Substitutions in a minibinder against a DUF2262 protein

The binder covers a surface made of the target's N-terminal strand, the helices beside it and part of another strand. This surface offers both exposed backbone for hydrogen bonding and hydrophobic side chains for packing. The target is a DUF2262 domain-containing protein from Methanobrevibacter arboriphilus, and the binder has 67 residues.

Target sequence: MDLFINILENHHISDNIFEDIVRIIKFVEENKSMIQETLFKDDILELAEDITSSATLLECASDECYILDDGSKVYFPITKDDFFNSLYIESLTINFNKNNNSFIELILLNNPDYFNGSYFIINIDENSNIKFIGLED

Starting binder: MPELRIRLDDPKSREAFLAALRAAIEEAKRKFEALAGEPGPKLREIRIRFIDDGSPPEYPVEVEVRR

Folding the sequences together gives this model.
Amino acid sequence: MDLFINILENHHISDNIFEDIVRIIKFVEENKSMIQETLFKDDILELAEDITSSATLLECASDECYILDDGSKVYFPITKDDFFNSLYIESLTINFNKNNNSFIELILLNNPDYFNGSYFIINIDENSNIKFIGLED
Amino acid sequence: MPELRIRLDDPKSREAFLAALRAAIEEAKRKFEALAGEPGPKLREIRIRFIDDGSPPEYPVEVEVRR
């Protein structure tokens, strides 16, 4: 995981910055389920299967097994639980403004890599509202 | 469930991560102070990169401070 900390408008680094960062990380951990649910849209499993089906087909006990470029084996159907369990945080960006409020950007990836290196962008605003921004290359 | 690749659920890994984070912040503060007397852009970025090689108890950390 990469951690980025931006101090906007050249204000002083708060004496409490360590405690503030720890609090933010704990918030992200405590809200994992809410974060996952923001990504679960009607078509996301179909999109995962469409992208994965372009991978190298392995001979399996069924025709529903694929090997991805990362060496992972993927069995269809890709379930909601499979999708949620595949998610991990690639980077966490914390932006501190001059009022010591913070806003956060999360970059999520999948393992298995159902989306061929595409990543999910989540914003968490100063009021702790979690918003899915998009799936990007 | 989105996982942090940092294993904060293990008390030993959590303690190592927090120690690495604290040390990285202190290094970033020293680098910031070295820049404070310089004319330049007002926006400053602290980049703390935790290298995820799966090797607790030490988190390899790179610290960069930019304007």

All structures and outcomes here are computed predictions, plausible but untested by experiment. Each round alters the parent, meaning the best design so far, and substitutions always refer to binder residues.

Round 1 makes R22V in the binder's helix, where arginine rests on target F18. In this binder, R22V is predicted to reduce binding. The variant cannot be placed reliably on the target, so its contacts offer no explanation.

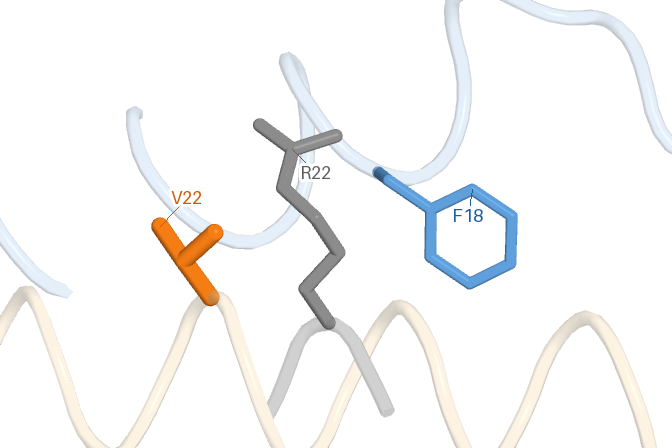
R22V beside target F18, with the old side chain gray, the new one orange and target residues blue. Each close-up shows one of several predicted models, with close polar atoms joined by dashes; a bond that most other predictions lack is treated as absent in the text.

Round 2 makes P2R in the N-terminal loop, where proline has no consistent target contact. The binder with P2R is predicted to outbind the parent, and replaces it. Arginine hydrogen-bonds to the backbone of target N85 and N111, pairs its own backbone with L87 and lies against Y88. The pose shifts, bringing binder M1 onto target K32, I35 and L87 while altering the strand pairing. Anchoring the N-terminus probably accounts for the gain.

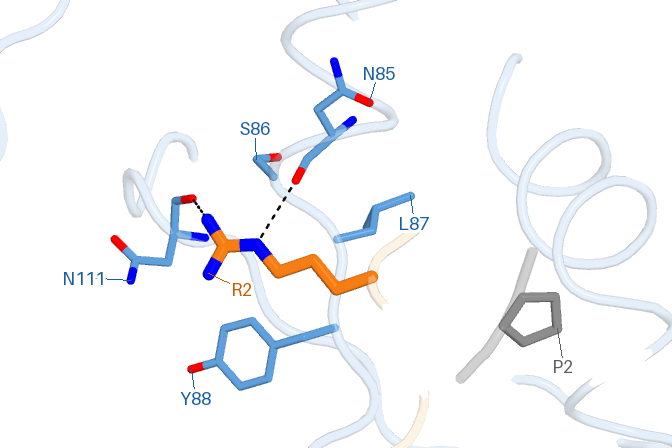
P2R near target N85, L87, Y88 and N111, with the old binder overlaid on the new pose.

Round 3 tries R2F, replacing the arginine that reaches target N85, Y88 and N111. With R2F in place, predicted binding falls. The ring enters a pocket lined by target K32, I35, Q36, L87, I89 and L108, and binder M1 loses contacts there. Phenylalanine may be a poor stand-in for the methionine it displaces.

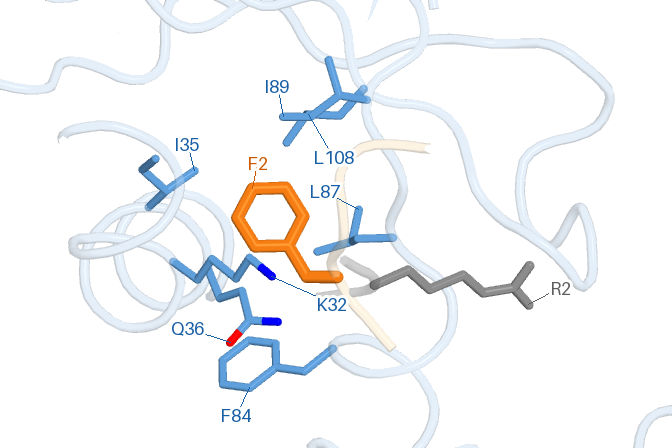
R2F among target K32, I35, Q36, L87, I89 and L108.

Round 4 combines R5I and L8Y in the same loop. R5 touches target M1, and L8 touches target I25 and K26. According to the structural model, the pair decreases binding. Isoleucine still meets target M1 and tyrosine meets I25 and E29, but binder I6 and F50 lose packing. Disturbed neighbours may explain the cost, which cannot be assigned to either substitution.

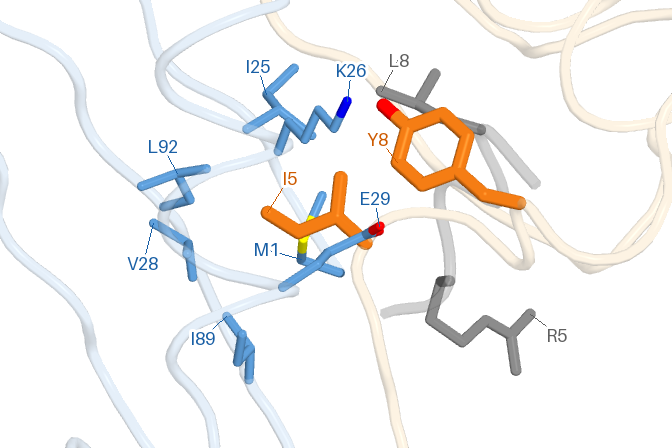
R5I and L8Y near target M1, I25, K26 and E29.

Round 5 combines R5P and F50V. R5 lies on target M1, while F50, on the binder's strand, pairs with target L3 and touches L3 and I5. Together they make for a better predicted binder, and both are carried forward. Each new residue contacts target M1, V50 pairs with its backbone, and binder K42 now pairs with target E9. A stiffer loop or a better-seated strand could be responsible.

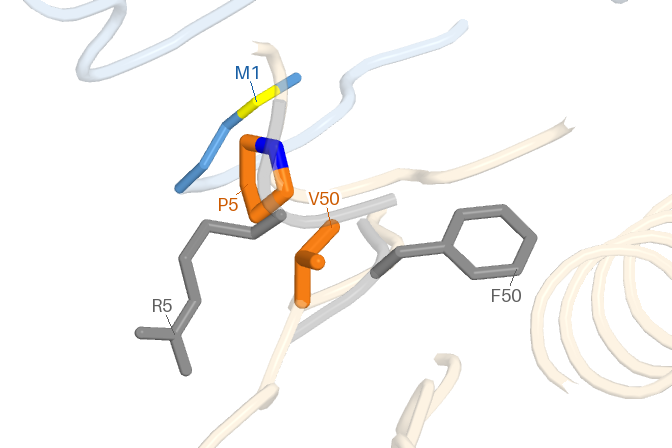
R5P and F50V around target M1, with the old binder overlaid on the new pose.

Round 6 tests F32L, at a helix position with no stable target contact in this parent. Swap it in and the design is expected to bind like the parent, so F32 stays. Leucine reaches target H11 and H12, perhaps offset by binder R44 losing contacts with target I7 and H11.

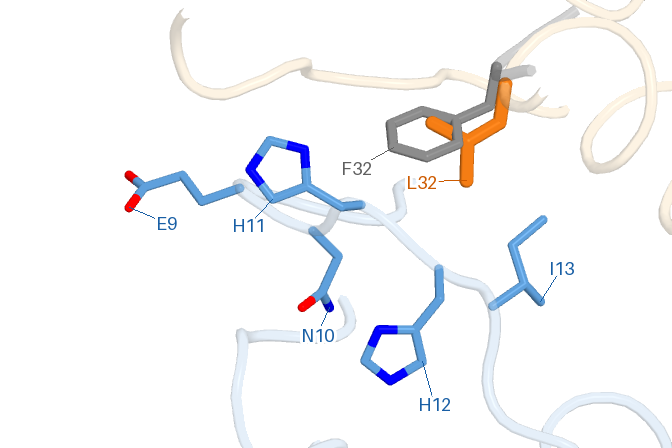
F32L beside target H11, H12 and I13.

Round 7 makes R44V on the strand. Arginine pairs with the backbone of target I7, touches I7 and I13, and hydrogen-bonds to the H11 backbone. In this binder, R44V greatly boosts predicted binding and joins the parent. Valine keeps the I7 and I13 contacts, while binder F32 settles onto target H11 and H12, and binder P41 onto target L8. A compact, beta-branched residue probably steadies the strand and lets its neighbours approach.

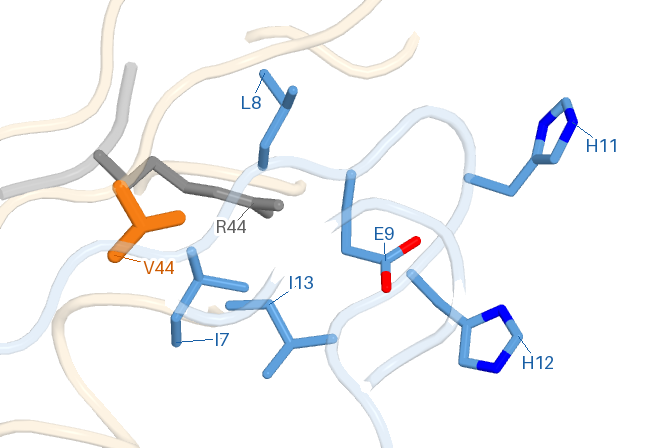
R44V near target I7, L8, H11, H12 and I13.

Round 8 tries L4R, where the loop leucine sits against target V28, E29 and I89. This variant underperforms the parent in the model. Arginine only grazes target E29 and K32, and binder E3 loses its salt bridge to K32. The likely cost is lost hydrophobic packing.

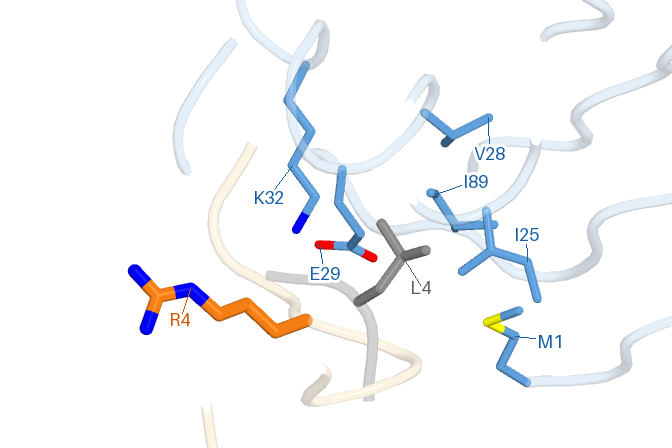
L4R near target V28, E29, K32 and I89.

Round 9 makes R2M, removing the arginine held by target N85, L87, Y88 and N111. With R2M in place, predicted binding stays level, and the parent keeps R2. The new methionine occupies the pocket around target I35, L87 and L108, while binder M1 moves toward target S33 and N85. Unlike phenylalanine, it seems able to compensate for the contacts it disrupts.

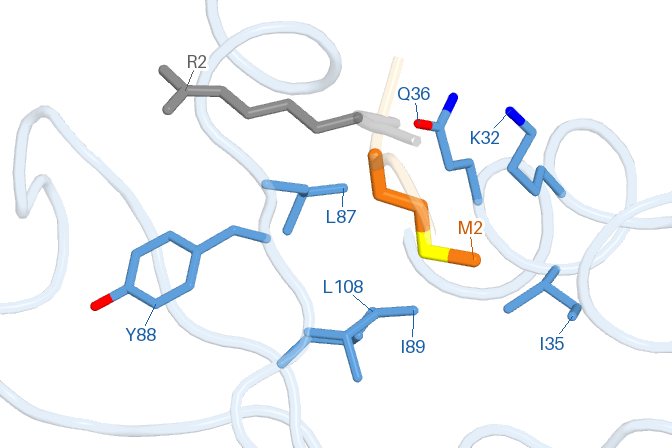
R2M among target K32, I35, L87, I89 and L108.

Round 10 pairs E3T with K42E. Loop residue E3 forms a salt bridge with target K32 but lies near the like-charged E29, and strand residue K42 bonds to the backbone of target E9 and N10. According to the model, binding is essentially unaffected, and neither is kept. Threonine hydrogen-bonds to target K32 and E42 retains the E9 pairing, which may be enough.

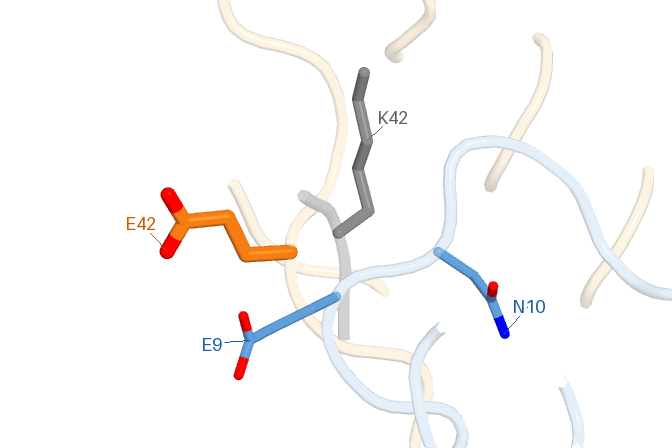
K42E beside target E9 and N10.

Round 11 tests L4F, again replacing the leucine on target V28, E29 and I89. It makes for a binder of similar predicted strength, so L4 remains. Phenylalanine covers the same residues and adds target M1 and I25. Together with L4R, this suggests that hydrophobic character matters more here than size.

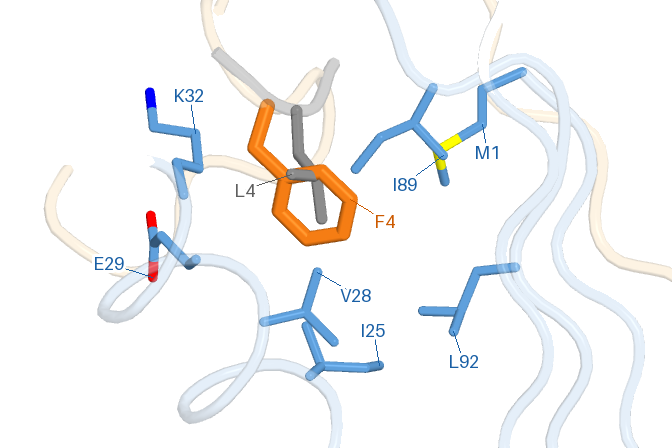
L4F among target M1, I25, V28, E29 and I89.

Round 12 combines E3R and P41N. E3 bridges to target K32, and the loop proline touches target L8 and K98. Swap in both and the design ends up binding like the parent in the model, so neither is adopted. Arginine merely brushes target E29 and K32, and asparagine rests on target E9. The original contacts appear dispensable.

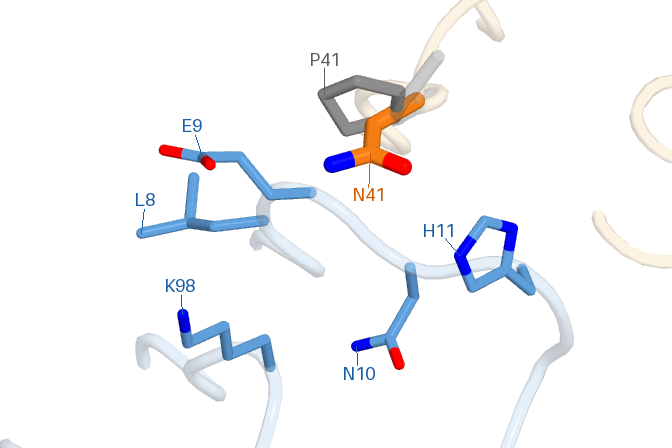
P41N near target L8, E9 and K98.

Round 13 combines I25V and V44Y. Binder I25, on the helix, touches target I17 and F18, and V44 touches target I7 and I13. In this binder, the pair reduces predicted binding. V25 reaches only target I17, while Y44 keeps its backbone pairing but moves its side chain to target E9. Both give up hydrophobic contact, so either could be responsible.

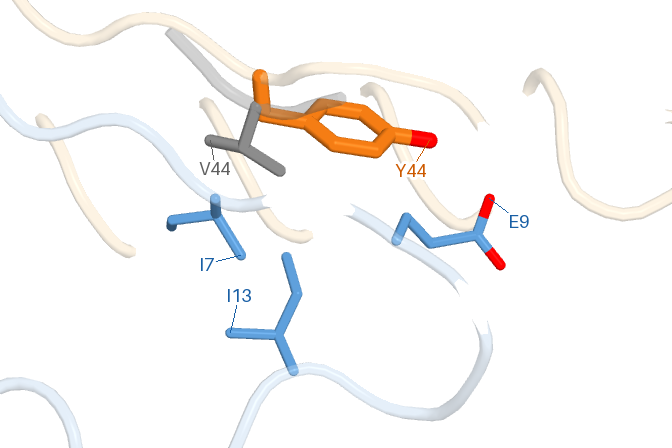
V44Y near target I7, E9 and I13.

Round 14 combines R22V and R47F. R22 rests on target F18, while strand residue R47 touches target F4 and forms a salt bridge with D2. The variant is predicted to match the parent, which stays. Valine retains the F18 contact, phenylalanine covers D2 and F4, and binder R49 takes over the salt bridge. The cost of R22V in round 1 thus seems to depend on context, whether the parent or the accompanying substitution.

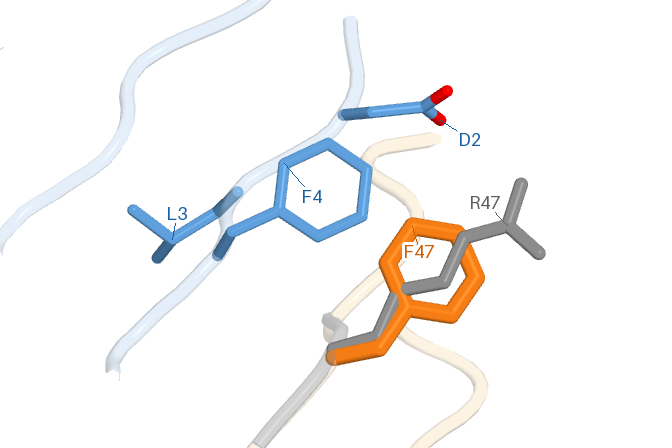
R47F beside target D2, L3 and F4.

Round 15 combines R2K and I46E. R2 bonds to the backbone of target N85, L87 and N111, and strand residue I46 both pairs with and leans on target I5. With these in place, modelled binding falls. Lysine loses the N111 contacts, and glutamate keeps only its backbone bond. A charge beside hydrophobic I5 is plausibly costly, although the two effects are not separated.

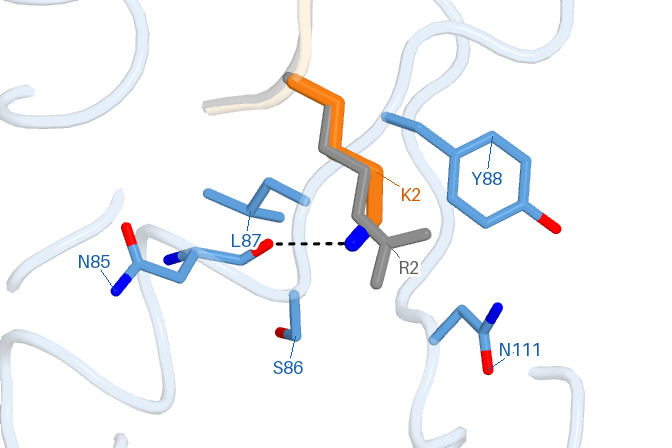
R2K near target N85, S86, L87, Y88 and N111.

Round 16 makes I46M at that same contact with target I5. According to the model, binding is about the same, and I46 stays. Methionine preserves both pairing and packing, probably because it is similarly hydrophobic.

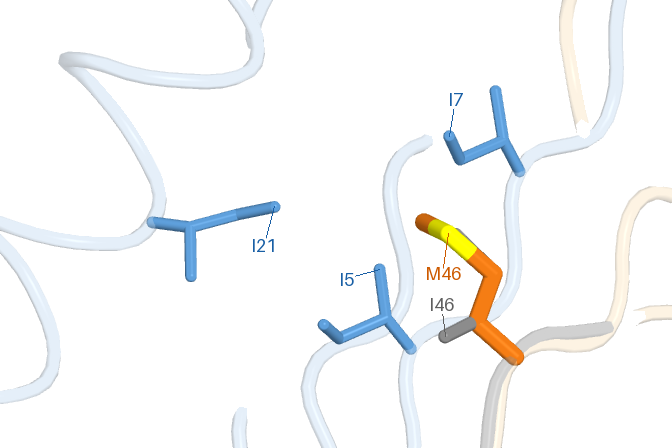
I46M near target I5, I7 and I21.

Round 17 tries E3D, shortening the acid beside target K32 and E29. It makes for an essentially unchanged binder in the prediction and is not kept. Aspartate retains both the salt bridge and the nearby like charge, so the balance presumably holds.

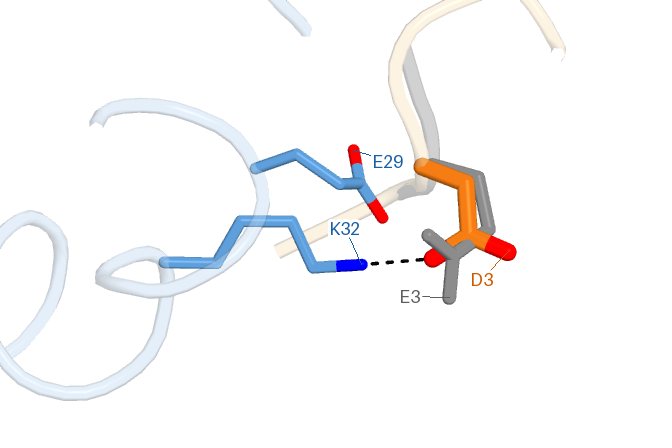
E3D beside target E29 and K32.

Round 18 makes F32S, where the ring now touches target E9, H11, H12 and I13. Swap in serine and the design is expected to bind much like the parent, which is retained. Serine hydrogen-bonds to target E9, and binder K42 gains a salt bridge there. These polar contacts may make up for the lost packing.

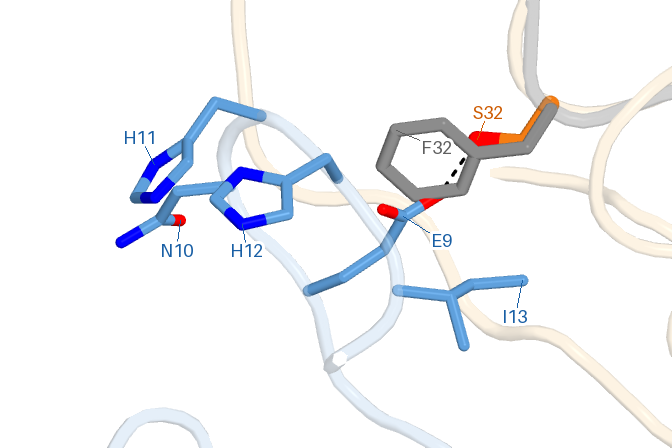
F32S near target E9, H11, H12 and I13.

The best design overall comes from round 7. It carries P2R, R5P, R44V and F50V, and is predicted to bind far better than the start.

Final binder: MRELPIRLDDPKSREAFLAALRAAIEEAKRKFEALAGEPGPKLVEIRIRVIDDGSPPEYPVEVEVRR

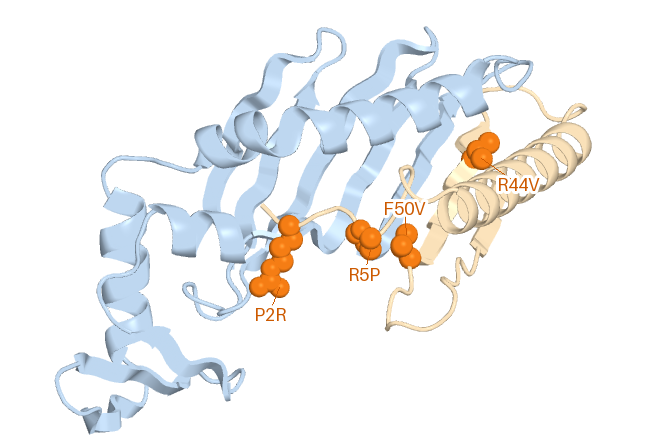
The final complex, with the target pale blue, the binder pale orange and the side chains from P2R, R5P, R44V and F50V as orange spheres.

The predictions favor a binder that pairs positions 42, 44, 46, 48 and 50 with the target's N-terminal strand. Compact valine at 44 gives the largest gain, isoleucine or methionine suits 46, and valine at 50 is favored together with proline at 5. On the helix, binder F17, L18, L21 and I25 cover the hydrophobic patch around target F18, I21 and I25.

At the binder's N-terminus, the predictions favor methionine in the pocket by target I35 and L87, arginine or methionine at 2, and leucine or phenylalanine at 4. Positions 3, 32, 41 and 42 tolerate the changes tried. The model disfavors proline or phenylalanine at 2 and arginine at 4 or 44. Tyrosine at 8 or 44, valine at 25 and glutamate at 46 also warrant caution, though each is tested only alongside another substitution.